Q: The target is a DUF3168 domain-containing protein from Cytophagales.

Target sequence: MSVEEIIYTVLIENLELKDIFNGNILPLTSKKNILPCMLYQVYQVETNATKTSKSLKDDYILKLHIFSEDYKLMIDSVNIIKELLDFKELTDSEDNIIIDLIRFQSYTDEYEELPELYNRTLQFQFHQIRN

Starting minibinder: QLLSLQDQVNLAMQDPKVLSIVFAFHQGIKEAGDDAKAAADVLQFAIDSSKGLSEELREIVQRYLNERAELQFKLIAERQAARAAKNN

A model of the two together, with the target as the first chain:
Amino acid sequence: MSVEEIIYTVLIENLELKDIFNGNILPLTSKKNILPCMLYQVYQVETNATKTSKSLKDDYILKLHIFSEDYKLMIDSVNIIKELLDFKELTDSEDNIIIDLIRFQSYTDEYEELPELYNRTLQFQFHQIRN
Amino acid sequence: QLLSLQDQVNLAMQDPKVLSIVFAFHQGIKEAGDDAKAAADVLQFAIDSSKGLSEELREIVQRYLNERAELQFKLIAERQAARAAKNN
């Protein structure tokens, strides 16, 4: 499983988040424009590895973009996301640890007046363990 | 070096403010439906919101918003013409 697939699976299998977003947990590239939603984005920023396998951990950023017309819904979802991800190790379907040292870093807020729309972007850092 | 406008916008959306502007634009266009005045108001608001971006991001975003709005106004006109023909 890719890191994106693992992250998606963890988010969508949480029943509270699934209910809040009506299953609309989507990749950033999704053309589906529906509210409320959570858009996820994963990218690599640097590697901790040289050319050897002994130091192979890739550094990644996870951004979760929450869009909602309801401010409280956004705040409630943030708390659930932090409890679900912060200081966690995430596994694939075979219980292999693939995502290590996931930690909440920061968030940013945006508000758009037309349409009246709340947005919070959560940023996490994590390491991918290579086989 | 020869990135399409869509590719440039996709990169620009890594900035949370850009993402917010573009998402809100598309949501507002969806909500406006066939109301051309509402769609024009959505475009104008998105353009105004983009003025706080860096010069490079602002140009990319504004080009995108204008091109997408032109397509939307064309679609609104086509749907209105189709409804007028059906009501005959």
């Amino acid at each position: 499983m890719s890191v994106e697939e693992i992250i998606y699976t963890v988010l969508i299998e949480n029943l509270e988040l699934k209910d809040i977003f009506n299953g609309n947990i989507l990749p950033l590239t999704s053309k589906k424009n529906i509210l409320p939603c959570m858009l996820y984005q994963v990218y690599q920023v640097e590697t901790n590895a040289t050319k050897t396998s002994k130091s192979l951990k890739d550094d990644y950023i996870l951004k979760l973009h929450i869009f909602s017309e309801d401010y409280k819904l956004m705040i409630d979802s943030v708390n659930i996301i932090k409890e679900l991800l912060d200081f966690k190790e995430l596994t694939d379907s075979e219980d292999n640890i693939i995502i290590d040292l996931i930690r909440f870093q920061s968030y940013t807020d945006e508000y758009e007046e037309l349409p009246e729309l709340y947005n919070r972007t959560l940023q996490f850092q994590f390491h991918q363990i290579r086989n | 070096q020869l990135l399409s406008l869509q590719d440039q916008v996709n990169l620009a959306m890594q900035d949370p403010k850009v993402l917010s502007i573009v998402f809100a634009f598309h949501q507002g266009i969806k909500e406006a439906g066939d109301d051309a005045k509402a769609a024009a108001d959505v475009l104008q608001f998105a353009i105004d919101s983009s003025k706080g971006l860096s010069e490079e991001l602002r140009e990319i975003v504004q080009r995108y918003l204008n091109e997408r709005a032109e397509l939307q106004f064309k679609l609104i006109a086509e749907r209105q013409a189709a409804r007028a023909a059906k009501n005959n």

A: All structures and binding outcomes here are computed predictions, not laboratory measurements.

Q: What does Lys17Arg + Ser20Arg do in the binder's second helix?

A: The variant is expected to be a much weaker binder. Lys17 originally forms salt bridges with target Glu110 and Glu112, and Ser20 hydrogen-bonds to Glu112. The variant has no reliable placement. Arginine may be too bulky at position 20, but the edits aren't separated.

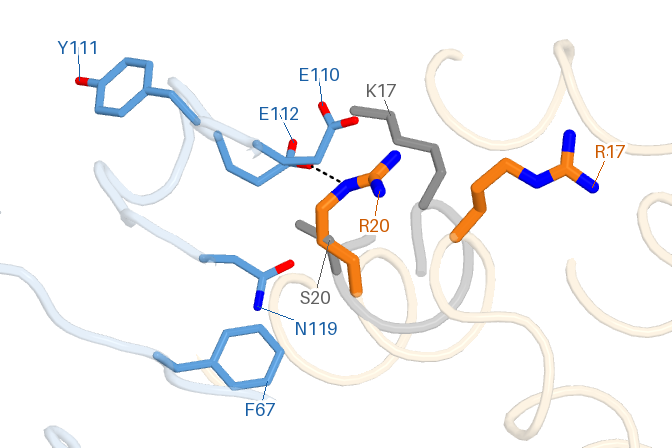
Lys17Arg + Ser20Arg near target Glu110 and Glu112, with old side chains gray, new ones orange and target residues blue. The close-ups each come from a single predicted structure, whose polar contacts are dashed; the text counts only contacts that most of the models share.

Q: And Phe45Tyr, in helix 3?

A: Predicted affinity increases, making this the baseline. The ring still rests against target Glu112, Glu113 and Leu114, and gains hydrogen bonds to Glu112 and the Glu113 backbone. Tyrosine's hydroxyl seems to suit this acidic edge.

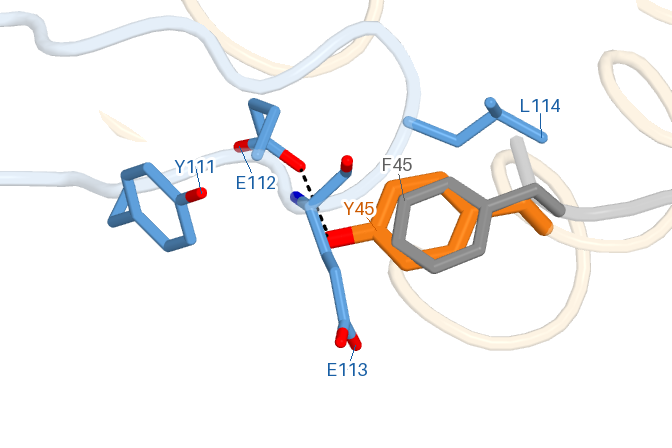
Phe45Tyr beside target Glu112, Glu113 and Leu114.

Q: What about Phe23His + Gly28Arg, in helix 2?

A: It comes out far behind in the prediction, without a convincing docked arrangement. Phe23 lies in a largely hydrophobic target patch including Leu35, Cys37, Leu39, Phe67 and Leu117, where polar histidine probably fits poorly. Arginine might also crowd target Pro115, which Gly28 only grazes.

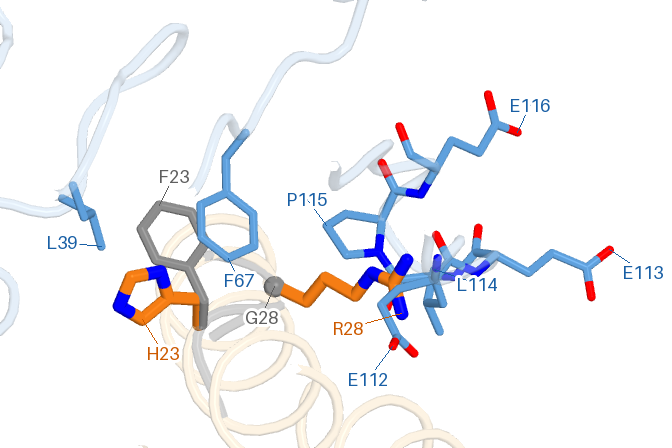
Phe23His + Gly28Arg overlaid on the baseline pose, near target Leu39, Phe67 and Pro115.

Q: How does Gly28Asn + Lys30Asn fare?

A: It is less likely to bind, by the model. Asn28 gains a hydrogen bond to the target's Leu114 backbone, while position 30 loses its bond to the Asn33 backbone. Binder Ser20 and Gln27 also rearrange their hydrogen bonds, so the new contact may come at its neighbours' expense.

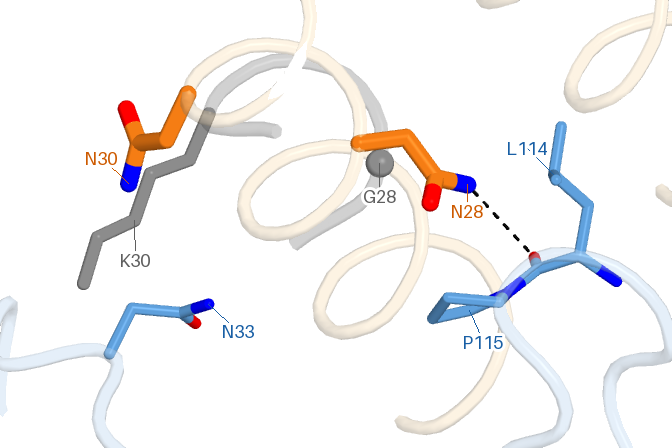
Gly28Asn + Lys30Asn with target Asn33, Leu114 and Pro115.

Q: What about Lys17Asn alone?

A: Predicted affinity decreases sharply, and the binder's placement becomes uncertain. In the baseline, Lys17 lies against target Glu110. Asparagine is shorter and neutral, which suggests that reach, positive charge or both matter here.

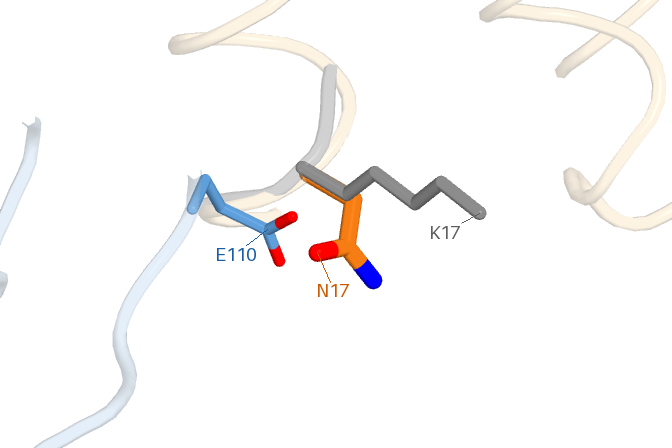
Lys17Asn overlaid on the baseline pose, beside target Glu110.

Q: And Leu19Trp + Phe23Met?

A: This is expected to be a far weaker binder, with no dependable pose. Leu19 nestles against target Leu28, His65 and Phe67. Tryptophan may overfill that space, while methionine removes the neighbouring flat ring from the hydrophobic patch. Either could be responsible.

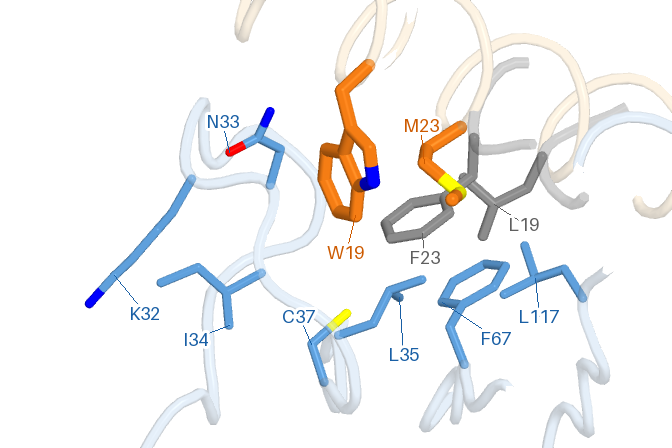
Leu19Trp + Phe23Met near target Leu35, Cys37, Phe67 and Leu117.

Q: What happens with Ala24Ser + Gln27Glu?

A: The variant falls far behind in the prediction and cannot be placed reliably. Ala24 sits against target Glu112, and Gln27 hydrogen-bonds to target Asn33. A new negative charge near target Glu69 could be unfavorable, though the serine may contribute.

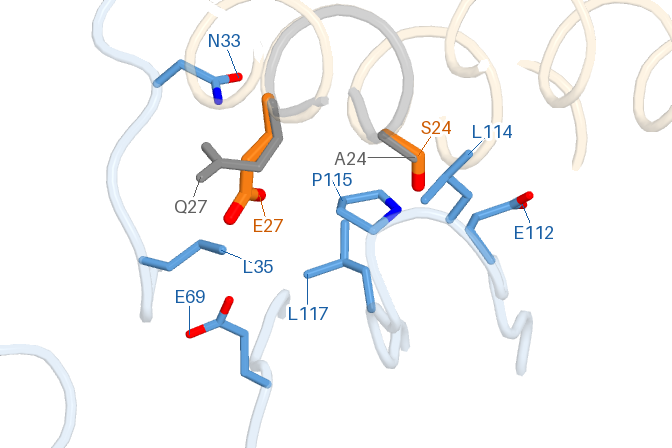
Ala24Ser + Gln27Glu overlaid on the baseline pose, near target Asn33, Glu69 and Glu112.

Q: What does Gln14Arg do in helix 1?

A: Predicted affinity is essentially unchanged, so the baseline keeps glutamine. Both residues make a backbone hydrogen bond with target Lys63, a contact that seems indifferent to the side chain.

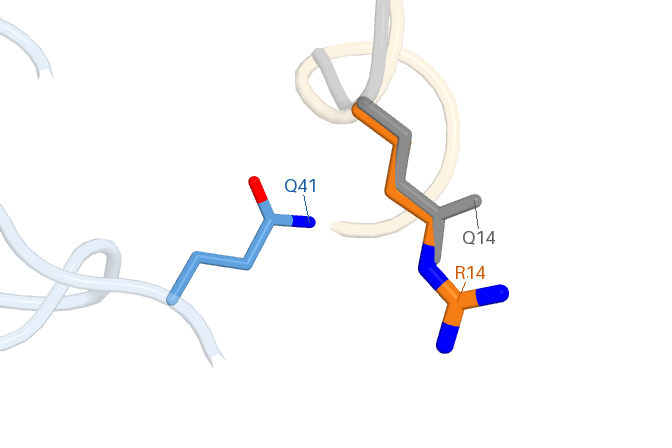
Gln14Arg near target Gln41.

Q: And Pro16Leu + Glu31His, at opposite ends of helix 2?

A: It comes out behind in the prediction. Leu16 keeps proline's contact with target Thr121 and adds Thr108 and Glu110. His31 removes a negative charge near target Glu69 but hardly engages it. Binder Phe23 loses contact with target Leu117, which might outweigh those apparent gains.

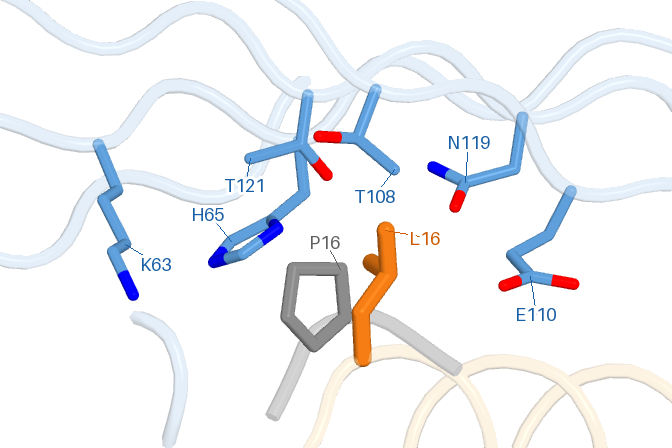
Pro16Leu near target Thr108, Glu110 and Thr121.

Q: How about Ser20Asn + Gln27Tyr?

A: By the model, it is much less likely to bind. Asn20 retains the hydrogen bond to target Glu112, while Tyr27 bonds to target Glu69 in place of Asn33. Binder Lys30 loses its bond to the target backbone, but other contacts appear. These changes don't readily explain so large a drop.

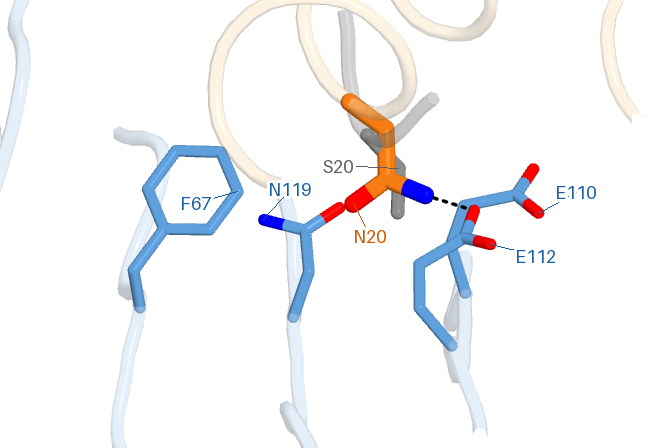
Ser20Asn beside target Glu110, Glu112 and Asn119.

Q: What follows from Ala24Val + Tyr45Val?

A: Predicted affinity decreases greatly, leaving no trustworthy pose. Both original residues touch target Glu112. Branched valine may crowd position 24, and at position 45 it can supply neither tyrosine's reach nor its hydroxyl.

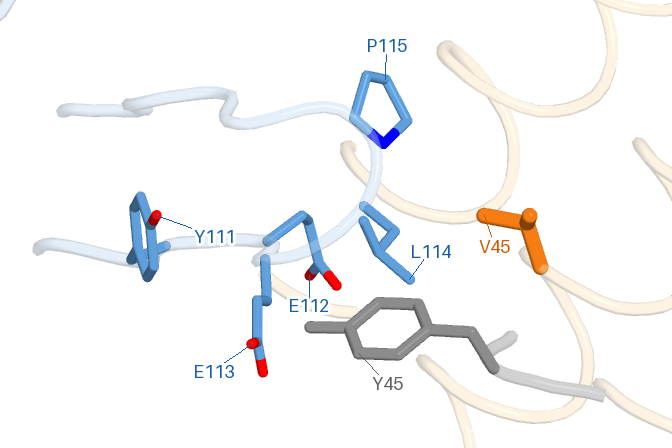
Tyr45Val near target Glu112, Glu113 and Leu114.

Q: And Leu19Met + Ala24Glu?

A: A much weaker binder is expected, with its docking unresolved. Replacing Ala24 with glutamate would put an acid against target Glu112, so repulsion is plausible. Methionine's effect on the packing against target Leu28 and Phe67 isn't isolated.

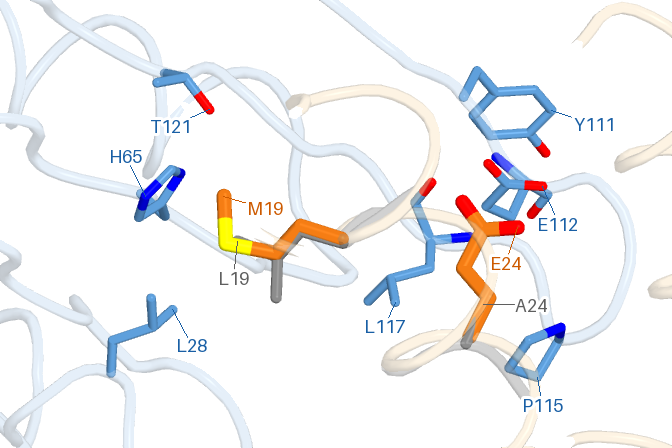
Leu19Met + Ala24Glu overlaid on the baseline pose, near target Leu28, His65 and Glu112.

Q: What about Asn10Asp + Met13Ile, in helix 1?

A: It comes out ahead in the prediction, and both edits join the baseline. Neither old residue touches the target consistently. Now Asp10 forms a salt bridge with target Lys31, and Ile13 meets target Leu28. Charge pairing and hydrophobic packing appear to extend the interface, in unknown shares.

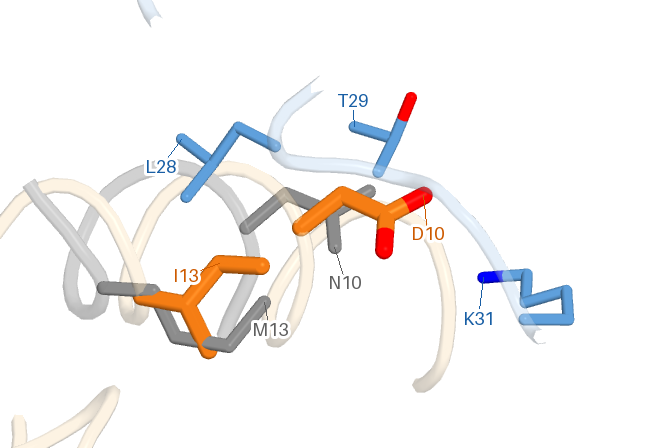
Asn10Asp + Met13Ile with target Leu28, Thr29 and Lys31.

Q: What does His26Arg do in helix 2?

A: It comes out about level in the prediction and isn't kept. His26 just brushes target Asn33, whereas arginine brings positive charge near target Lys31. A new contact between binder Gln6 and that lysine may offset the repulsion.

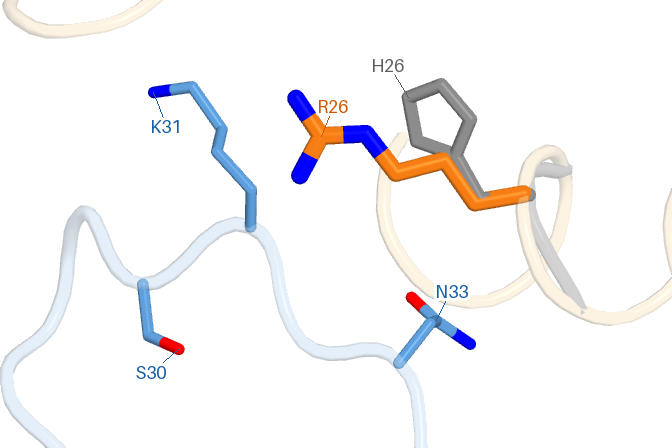
His26Arg near target Ser30, Lys31 and Asn33.

Q: And Tyr45Gly?

A: The model makes binding far less likely and finds no secure placement. Glycine removes the ring and hydroxyl that engage target Glu112 through Leu114, and may also loosen the binder's third helix.

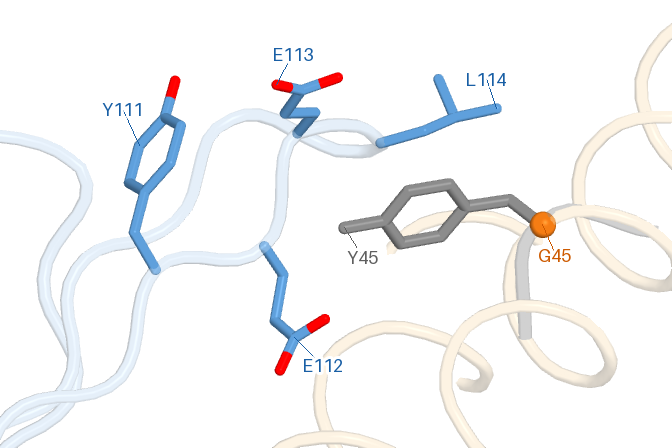
Tyr45Gly overlaid on the baseline pose, beside target Glu112, Glu113 and Leu114.

Q: How does Gln27Tyr + Glu31Lys fare?

A: It is expected to be a stronger binder and becomes the baseline. Tyr27 keeps the packing against target Leu35 and Pro115 and hydrogen-bonds to Glu69. Binder Lys31 replaces a like-charge encounter with a salt bridge to that same glutamate. Elsewhere, binder Asp10 gives up its salt bridge and, along with Gln6, bonds to target Ser30. Since Gln27Tyr also appears in the Ser20Asn variant, its value may depend on the surrounding edits.

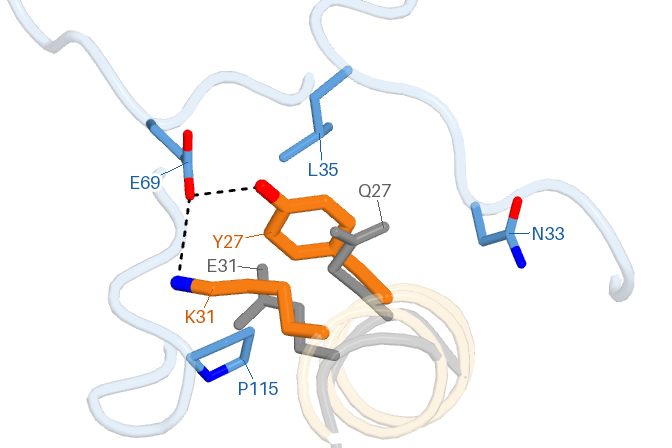
Gln27Tyr + Glu31Lys with target Leu35, Glu69 and Pro115.

Q: What about Leu19Phe + Phe23Trp?

A: Predicted affinity decreases steeply. The larger side chains touch much the same hydrophobic patch, but binder Gln6, Asp10 and Ile13 lose contacts with the target loop at Thr29 and Ser30. Extra bulk may nudge helix 1 away.

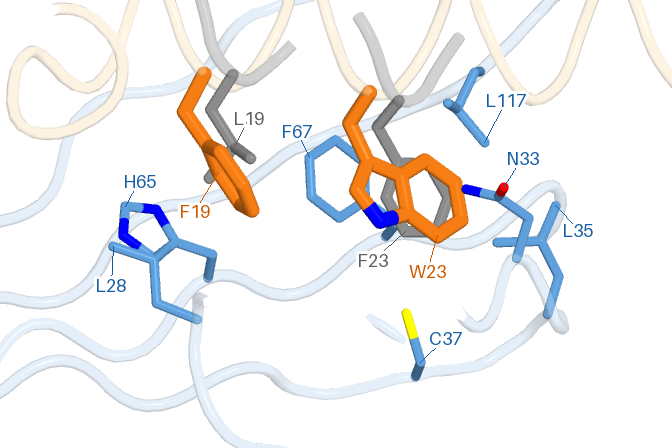
Leu19Phe + Phe23Trp near target Leu28, Leu35, Phe67 and Leu117.

Q: And Leu19Phe + Tyr45Phe?

A: This lands far behind in the prediction. Phe45 keeps its packing but loses the hydrogen bonds to target Glu112 and Glu113. Phe19 retains leucine's partners, yet the same helix 1 contacts disappear, hinting that the shared Leu19Phe edit disturbs them.

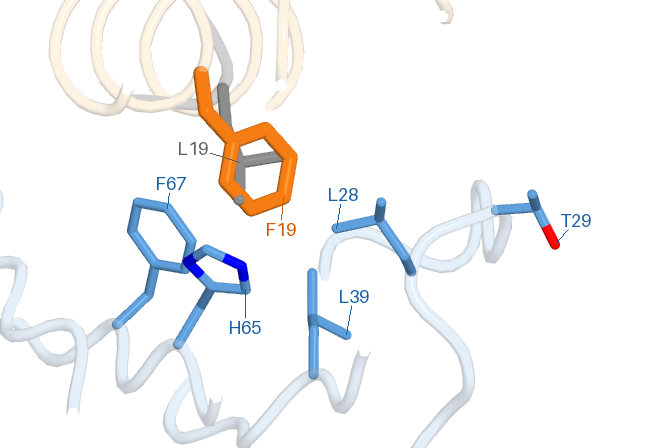
Leu19Phe among target Leu28, Leu39, His65 and Phe67.

Q: What happens with Gln14Arg + Pro16Asp?

A: The variant is more likely to bind, by the model, and both edits are kept. Where Pro16 only skims the target, Asp16 rests against target Thr121 and forms a salt bridge with Lys63. Position 14 stays marginal, and Gln14Arg alone is neutral in an earlier baseline, so aspartate is the likelier contributor.

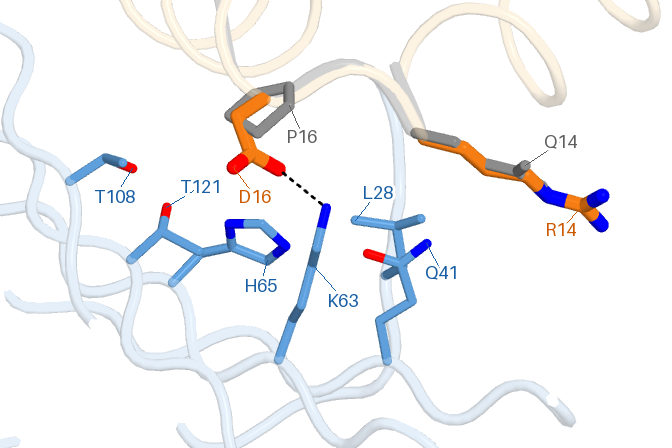
Gln14Arg + Pro16Asp near target Gln41, Lys63 and Thr121.

Q: Which design is best overall?

A: The one carrying Asn10Asp + Met13Ile + Gln14Arg + Pro16Asp + Gln27Tyr + Glu31Lys + Phe45Tyr. It is expected to be a much stronger binder than the start, with a confidently modelled interface.

Final sequence: QLLSLQDQVDLAIRDDKVLSIVFAFHYGIKKAGDDAKAAADVLQYAIDSSKGLSEELREIVQRYLNERAELQFKLIAERQAARAAKNN

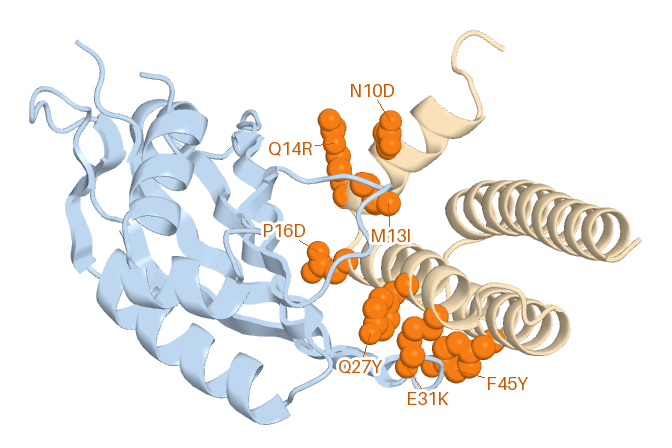
The final complex, with the target pale blue, the binder pale orange and side chains that differ from the start as orange spheres.

Q: What does this target want from a binder?

A: The predictions favor a closely fitted hydrophobic centre, with binder Leu19 and Phe23 on the patch around target Leu39 and Phe67, and binder Ile13 against target Leu28. Along the target's acidic Glu110 to Glu113 stretch, they favor a long, positive Lys17, small residues at 20 and 24, and both the ring and hydroxyl of Tyr45.

Around the rim, they favor complementary polar groups: binder Asp16 for target Lys63, binder Tyr27 and Lys31 for target Glu69, and binder Gln6 and Asp10 for target Ser30.

They disfavor asparagine at 17 and stripping the ring from 45. Paired edits also suggest avoiding extra bulk at 19, 20, 24 or 28, replacements for Phe23, and acids facing the target's glutamates, though individual blame there is less certain.